# Side-chain swaps in a nanobody designed against a glyoxalase family protein

The target was a bacterial glyoxalase family protein.

Target sequence: MLKKLWCNMMVADVNKAIEFYADVLGFQHVMSVPMGAEEVLFQHDRNKVLVYALIKNGDIELMLQEQKSLRENIPAFADSADISSSAVLYFEVDDLETLAARLKTQCEVVRDLHDTFYGMKEFYVKDLNGYVLGFAQPAAR

Starting nanobody (VHH), numbered sequentially: QVQLQESGGGLVQAGGSLRLSCAASGNTYGTYHMGWYRQAPGKEREFVAAIFPPGATFYADSVKGRFTISRDNAKNTVYLQMNSLKPEDTAVYYCASLLGGYWGQGTQVTVSS

Structure prediction before any mutation:
Amino acid sequence: MLKKLWCNMMVADVNKAIEFYADVLGFQHVMSVPMGAEEVLFQHDRNKVLVYALIKNGDIELMLQEQKSLRENIPAFADSADISSSAVLYFEVDDLETLAARLKTQCEVVRDLHDTFYGMKEFYVKDLNGYVLGFAQPAAR
Amino acid sequence: QVQLQESGGGLVQAGGSLRLSCAASGNTYGTYHMGWYRQAPGKEREFVAAIFPPGATFYADSVKGRFTISRDNAKNTVYLQMNSLKPEDTAVYYCASLLGGYWGQGTQVTVSS
């Protein structure tokens, strides 16, 4: 059966994406590969141009890959003009109201805090590349 | 915990080819981000190639176009196909679990002129 899911996100600038997810959502750098691939970095080095990174927050992991590198790896992406997705990254979080208040000052809000008919409080933003990030917490009784 | 066992090293003439294998066992998380490094006598260990999900491959400039990293998920084995070998490729080659920080024992590759 399925064992693990990773989302490999095409990004314009891996360094900026690492910093966005660190500042906004508390992700930590795990490893990265600089252009030229003469090494694998286990500490974030902002002075290098990066083509790939793995970041994590608890058990949540994301892969970030520079668009030219990813298009070379995945033929289905070779002809696409822009970074885009019709998928939402949906996270269950603690303390959604505090997170939403912080994110409003840093991100484009897609849908403000609201309660859903299925019992969740939700908040949606776009990341630096236009990916939609959704955040949810069970609504209080 | 990951256990790594390299094989396939040996002596080959310049221009020849070798295929290294790295059989991995143990924690499956530690087997997804795999790489090859090498160390020549008197030099520091250097990166050679890596294979990451979803099959992304990365190569040091010195081997690009000559070496190919691949994996067989059914056998949990990573391969390094080394073509057009040069005397400068002479080294002990190590398989690595990059997230786990585990290394194999190494396999010697010697390229004679």

All structures, and the effect of each swap on binding, were computed rather than measured.

## 1. P53N

Binder Pro53, in CDR2, rested against target Trp6 and Met63. In the P53N variant, predicted recognition of the target was far poorer. No reliable complex emerged, but a polar amide plausibly suited these nonpolar neighbours badly. The starting design was retained.

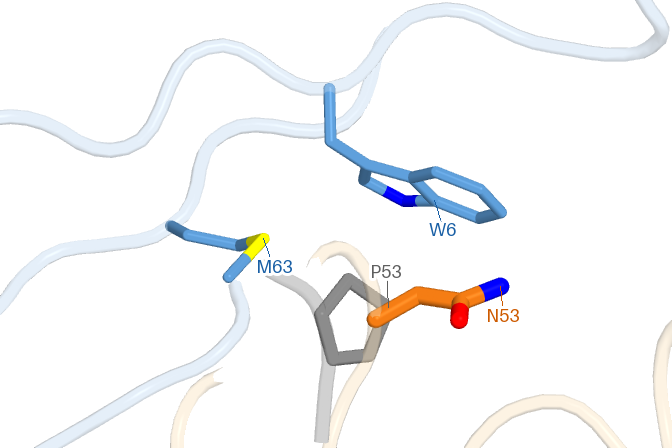
P53N beside target Trp6 and Met63, with the old side chain gray, the new one orange and target residues blue. In every panel, a dashed line is a polar contact in that particular model; a bond that most other predictions lack is treated as absent in the text.

## 2. A56I

Binder Ala56, in CDR2, grazed target Gln65 and Asn73. A56I improved predicted binding, giving the best design so far. Isoleucine kept those light contacts and also brushed target Asn8 and Tyr52, probably filling space that alanine left open.

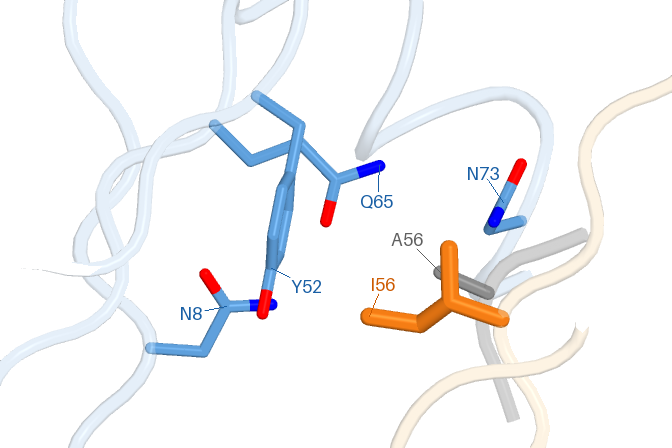
A56I with target Asn8, Tyr52, Gln65 and Asn73.

## 3. P53I

Binder Pro53 now lay against target Trp6. Carrying P53I, the binder was impaired in predicted binding relative to the best design so far, and proline stayed. Its placement on the target was uncertain. Because isoleucine is nonpolar, hydrophobicity alone seemed insufficient here; shape may also have mattered.

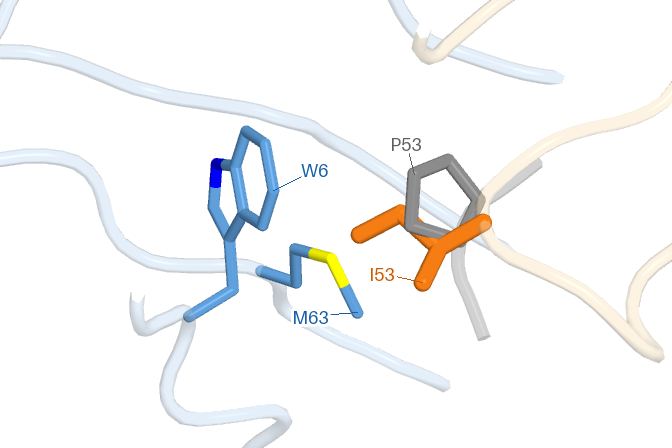
P53I with target Trp6 and Met63.

## 4. Y32W

Binder Tyr32, in CDR1, contacted target Lys4 and Trp6. In the Y32W variant, modelled recognition was much poorer, and the swap was dropped. The larger indole may not have fitted, although there was no dependable structure to confirm this.

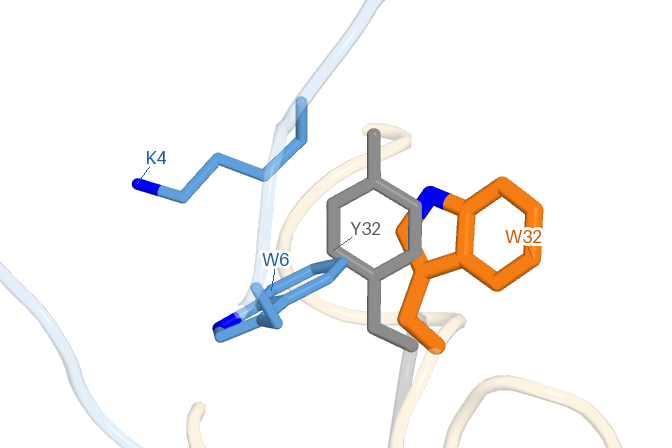
Y32W with target Lys4 and Trp6.

## 5. Y32D, F52L and I56A

Binder Tyr32 met target Lys4 and Trp6, while Phe52, in CDR2, covered target Met31, Val33 and Tyr52. Binder Ile56 skimmed target Asn8, Tyr52, Gln65 and Asn73. Together, Y32D, F52L and I56A had essentially no effect on predicted binding and were not adopted.

Each smaller residue reached less of the target: Asp32 kept Trp6, Leu52 kept Met31 and Tyr52, and Ala56 grazed Gln65 and Asn73. Binder Tyr29 lost its packing and hydrogen bond with target Glu61. Possibly in compensation, binder Pro53 gained contact with target Met63 and a backbone hydrogen bond to target Tyr52.

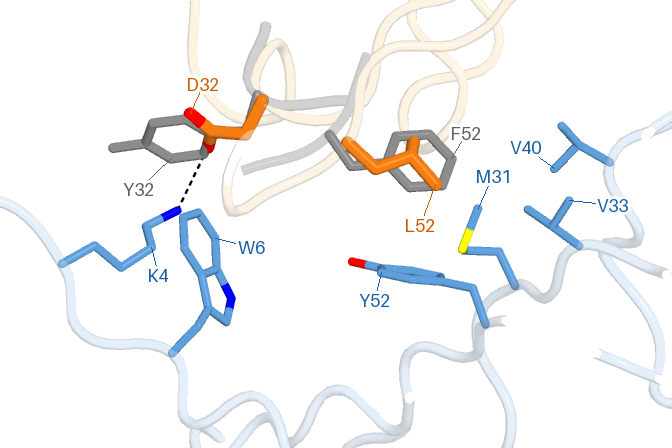
F52L and Y32D with target Lys4, Trp6, Met31, Val33, Val40 and Tyr52.

## 6. H33F, T57Y and Y59I

Binder His33, in CDR1, touched target Met31 and hydrogen-bonded to target Tyr52. In CDR2, Thr57 had no stable partner and Tyr59 brushed target Gly36 and Ala37. Carrying H33F, T57Y and Y59I, the binder was greatly improved in predicted binding and became the best design so far.

Phe33 gave up the hydrogen bond but nestled among target Trp6, Met31, Leu54 and Met63, a hydrophobic patch apparently suited to a phenyl ring. Tyr57 lay against target Asn73 and made a backbone hydrogen bond to it, while Ile59 remained peripheral. Binder Ile56 settled onto target Asn73 and Ile74, and binder Tyr29 onto target Trp6, although binder Leu99 left target Leu54. The gain could not be assigned to any single swap.

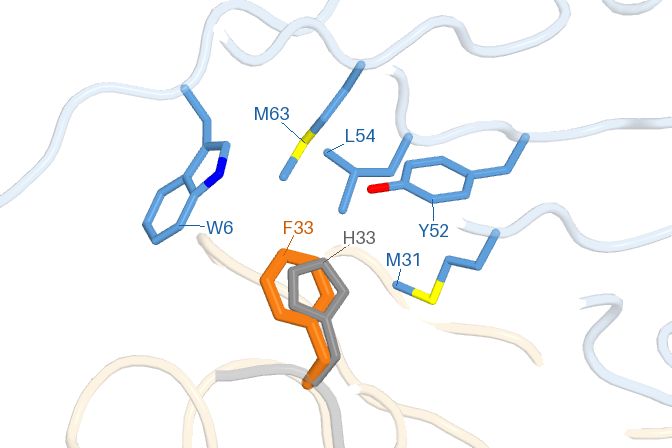
H33F with target Trp6, Met31, Tyr52, Leu54 and Met63.

## 7. L99S

Binder Leu99, in CDR3, leaned on target Met31. In the L99S variant, predicted recognition was poorer, so leucine was kept. Serine scarcely reached that methionine, and binder Phe52 lost target Val33. A small polar side chain probably covered this hydrophobic surface less well.

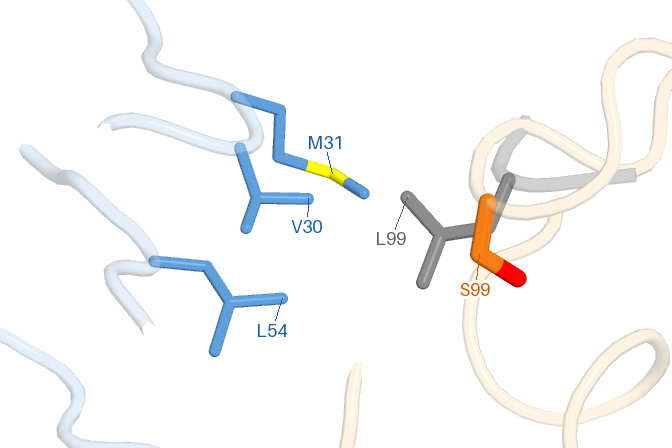
L99S with target Val30, Met31 and Leu54.

## 8. F33L

Binder Phe33 spanned target Trp6, Met31, Leu54 and Met63. F33L sharply weakened predicted binding and was rejected. Leucine retained only Met31. Binder Tyr29, Ile56 and Leu99 lost target Trp6, Ile74 and Met31, respectively, although binder Tyr32 gained target Lys4. The broad, flat ring seemed necessary to bridge the patch.

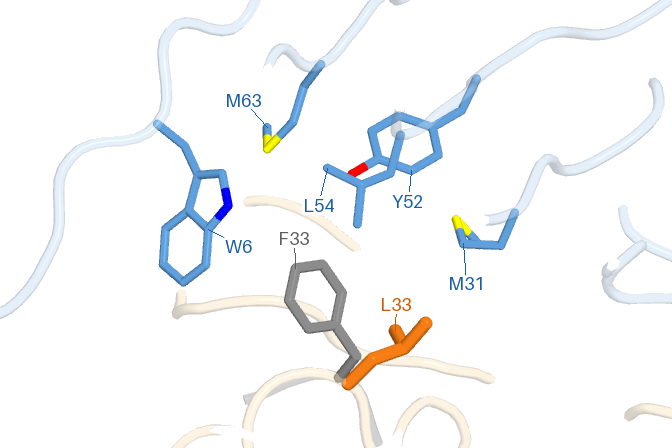
F33L with target Trp6, Met31, Tyr52, Leu54 and Met63.

## 9. F58L

Binder Phe58, in CDR2, sat against target Val33, Val51 and Tyr52. With F58L, the binder was severely impaired in computed binding, and phenylalanine stayed. Leucine reached only Val33, while binder Tyr29, Phe47 and Ile56 lost target Trp6, Ala37 and Asn73, respectively. Again, a smaller aliphatic group apparently could not replace an aromatic face.

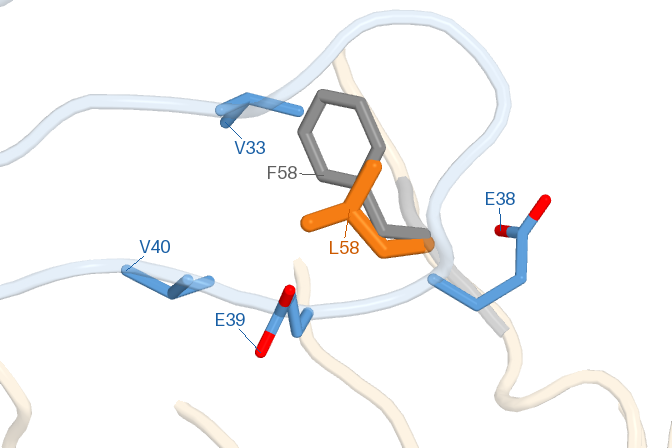
F58L, with the old binder superposed on the new pose, near target Val33, Glu38, Glu39 and Val40.

## 10. F33I, I56S and L98M

Binder Phe33 occupied the hydrophobic patch, Ile56 contacted target Tyr52, Asn73 and Ile74, and Leu98, in CDR3, met target Phe42. In the variant combining F33I, I56S and L98M, predicted recognition was far poorer, and none was kept. No trustworthy pose was obtained. Losing the ring at position 33 was a plausible contributor, given F33L, but the effects were not separable.

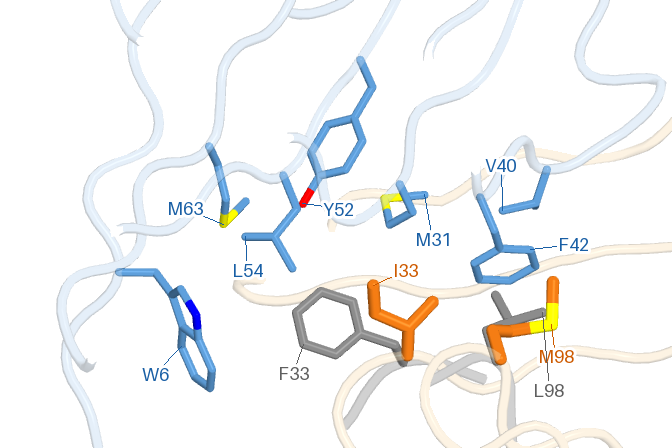
F33I and L98M with target Trp6, Met31, Val40, Phe42, Tyr52, Leu54 and Met63.

## 11. F52L, P53F and Y57T

Binder Phe52 covered target Met31, Val33 and Tyr52, while binder Pro53 and Tyr57 engaged target Trp6 and Asn73, respectively. F52L, P53F and Y57T together greatly weakened modelled binding and were discarded. Phe53 preserved the Trp6 contact, but Leu52 held only target Tyr52 and Thr57 made no lasting contact. Binder Ile56 lost target Asn73 and Ile74, and binder Tyr29 no longer packed against target Glu61. Thinner packing across CDR2 probably contributed.

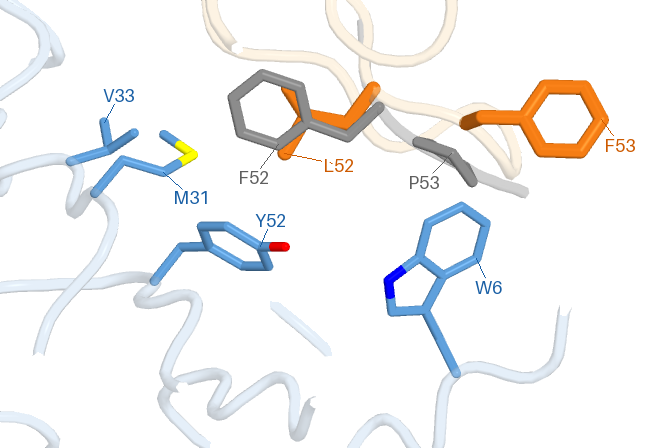
F52L and P53F with target Trp6, Met31, Val33 and Tyr52.

## 12. P53F

Binder Pro53, resting on target Trp6, was next swapped alone. Carrying P53F, the binder was about unchanged in predicted binding, and the best design so far stood. Phe53 contacted target Trp6 and Met63, perhaps offsetting the contacts that binder Tyr29, Phe52 and Ile56 lost with target Trp6, Val33 and Asn73, respectively. This tolerance suggested that the preceding design had suffered from F52L, Y57T or the combination of swaps.

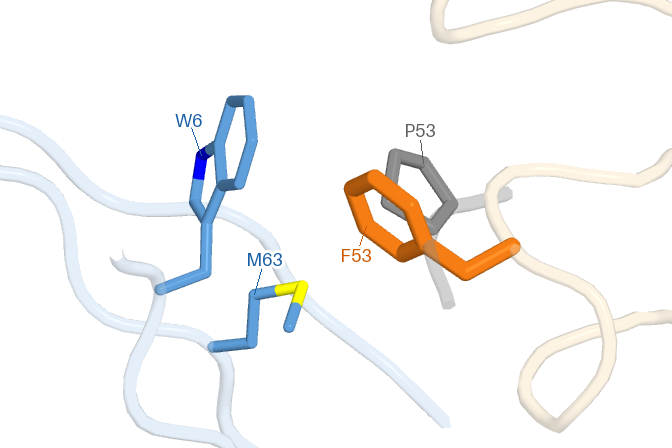
P53F with target Trp6 and Met63.

## 13. Y29F, F52Y and L98F

Binder Tyr29, in CDR1, touched target Trp6 and Glu61, hydrogen-bonding to the latter. Binder Phe52 lay over target Met31, Val33 and Tyr52, and binder Leu98 against target Phe42. With Y29F, F52Y and L98F, predicted recognition was much poorer, and the design was set aside. The binder could not be placed reliably, leaving the cause unresolved. Removing a hydroxyl near Glu61, adding one among largely nonpolar residues, or crowding Phe42 could each have contributed.

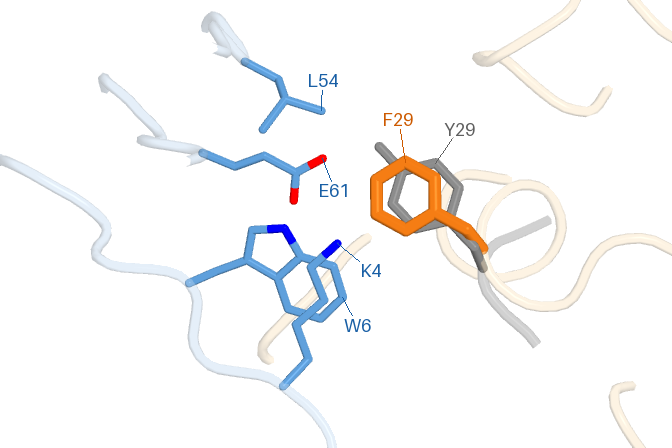
Y29F with target Lys4, Trp6, Leu54 and Glu61.

## 14. P54G

Binder Pro54, in CDR2, had no persistent target contact at this stage. P54G improved predicted binding and was carried forward. Glycine only grazed target Ile74, but binder Pro53 gained target Met63 and binder Leu99 regained target Leu54. The benefit was probably indirect, with a freer backbone letting other residues settle.

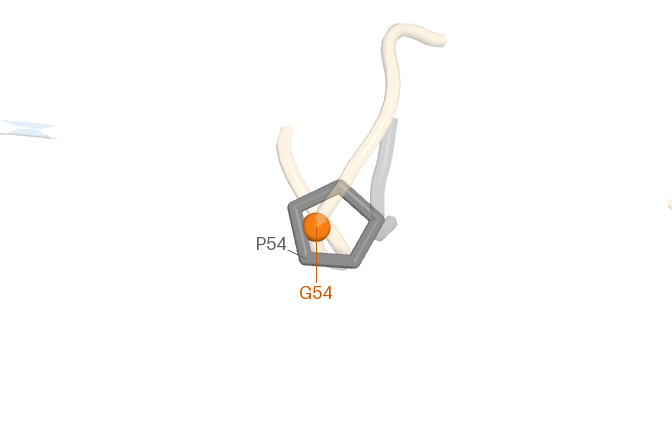
P54G, with no target residue near enough to be drawn.

## 15. F33P, Y57T and I59Y

Binder Phe33 bridged the hydrophobic patch, Tyr57 held target Asn73, and Ile59 skimmed target Gly36 and Ala37. Carrying F33P, Y57T and I59Y, the binder was heavily impaired in predicted binding, and the swaps were dropped. Pro33 reached only target Met31, Thr57 hardly met target Asn73, and Tyr59 stayed peripheral. Binder Tyr29 lost its hydrogen bond to target Glu61, and binder Ile56 lost target Tyr52 and Ile74, although binder Phe58 gained target Ala37. Reduced packing at positions 33 and 57 was a likely cause.

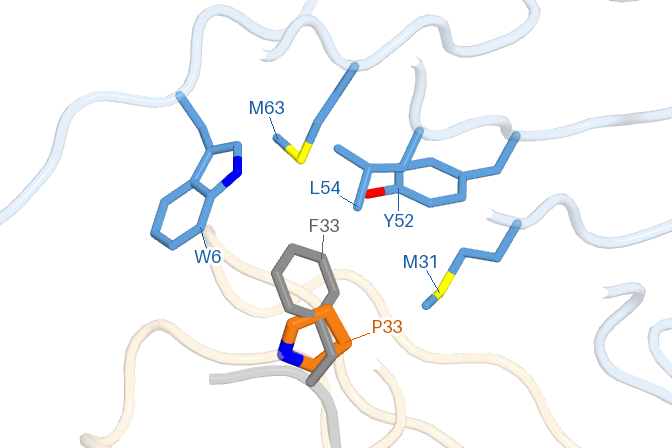
F33P with target Trp6, Met31, Tyr52, Leu54 and Met63.

## 16. Y57D, L98A and L99F

Binder Tyr57 engaged target Asn73, Leu98 met target Phe42, and Leu99 covered target Met31 and Leu54. Y57D, L98A and L99F strongly weakened computed binding and were not retained. Asp57 hydrogen-bonded to Asn73 without packing against it, and Ala98 only brushed target Met31 and Phe42. Phe99 added target Val30, but binder Phe33 lost target Met63, and binder Ile56 lost target Tyr52 and Gln65. The lost packing apparently outweighed the gain.

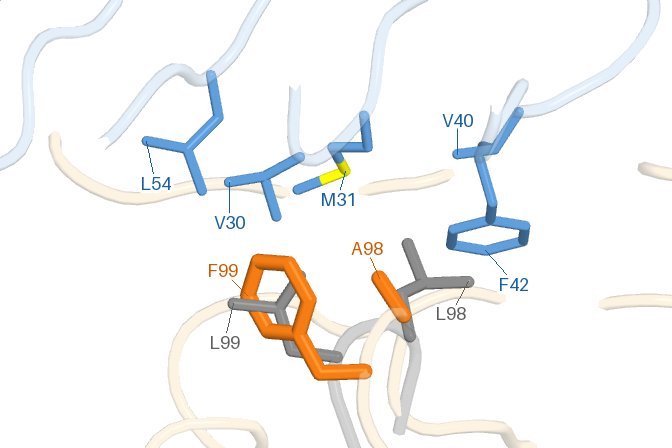
L99F and L98A with target Val30, Met31, Val40, Phe42 and Leu54.

## Best design and target preferences

The best design overall carried H33F, P54G, A56I, T57Y and Y59I. It had a confidently modelled interface and was predicted to bind far better than the starting nanobody.

Final sequence: QVQLQESGGGLVQAGGSLRLSCAASGNTYGTYFMGWYRQAPGKEREFVAAIFPGGIYFIADSVKGRFTISRDNAKNTVYLQMNSLKPEDTAVYYCASLLGGYWGQGTQVTVSS

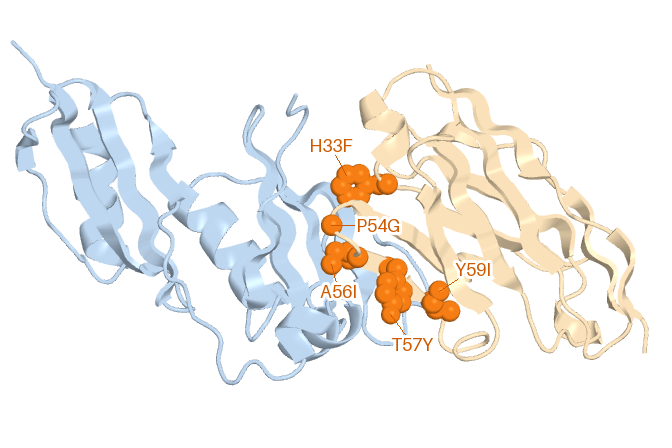
The final complex, with the target pale blue, the binder pale orange and side chains differing from the start as orange spheres.

The predictions favored broad nonpolar coverage of the target's strands. The clearest preferences were for binder Phe33 over target Trp6, Met31, Leu54 and Met63, and binder Phe58 over target Val33, Val51 and Tyr52. Single swaps also supported hydrophobic Ile56 and Leu99, flexible Gly54, and either proline or phenylalanine at binder position 53.

Evidence for binder Tyr57 against the target's helical Asn73, and for binder Tyr29, Phe52 and Leu98, came only from combined swaps, and one such design tolerated Leu52. Framework contacts went untested: binder Phe47 lay along target Ala37 to Val40, binder Asp61 made a backbone hydrogen bond with target Gly36, and binder Lys64 formed a salt bridge with target Glu72.

In the binder, the predictions disfavored smaller aliphatic residues at 33 or 58, serine at 99, tryptophan at 32, and asparagine or isoleucine at 53.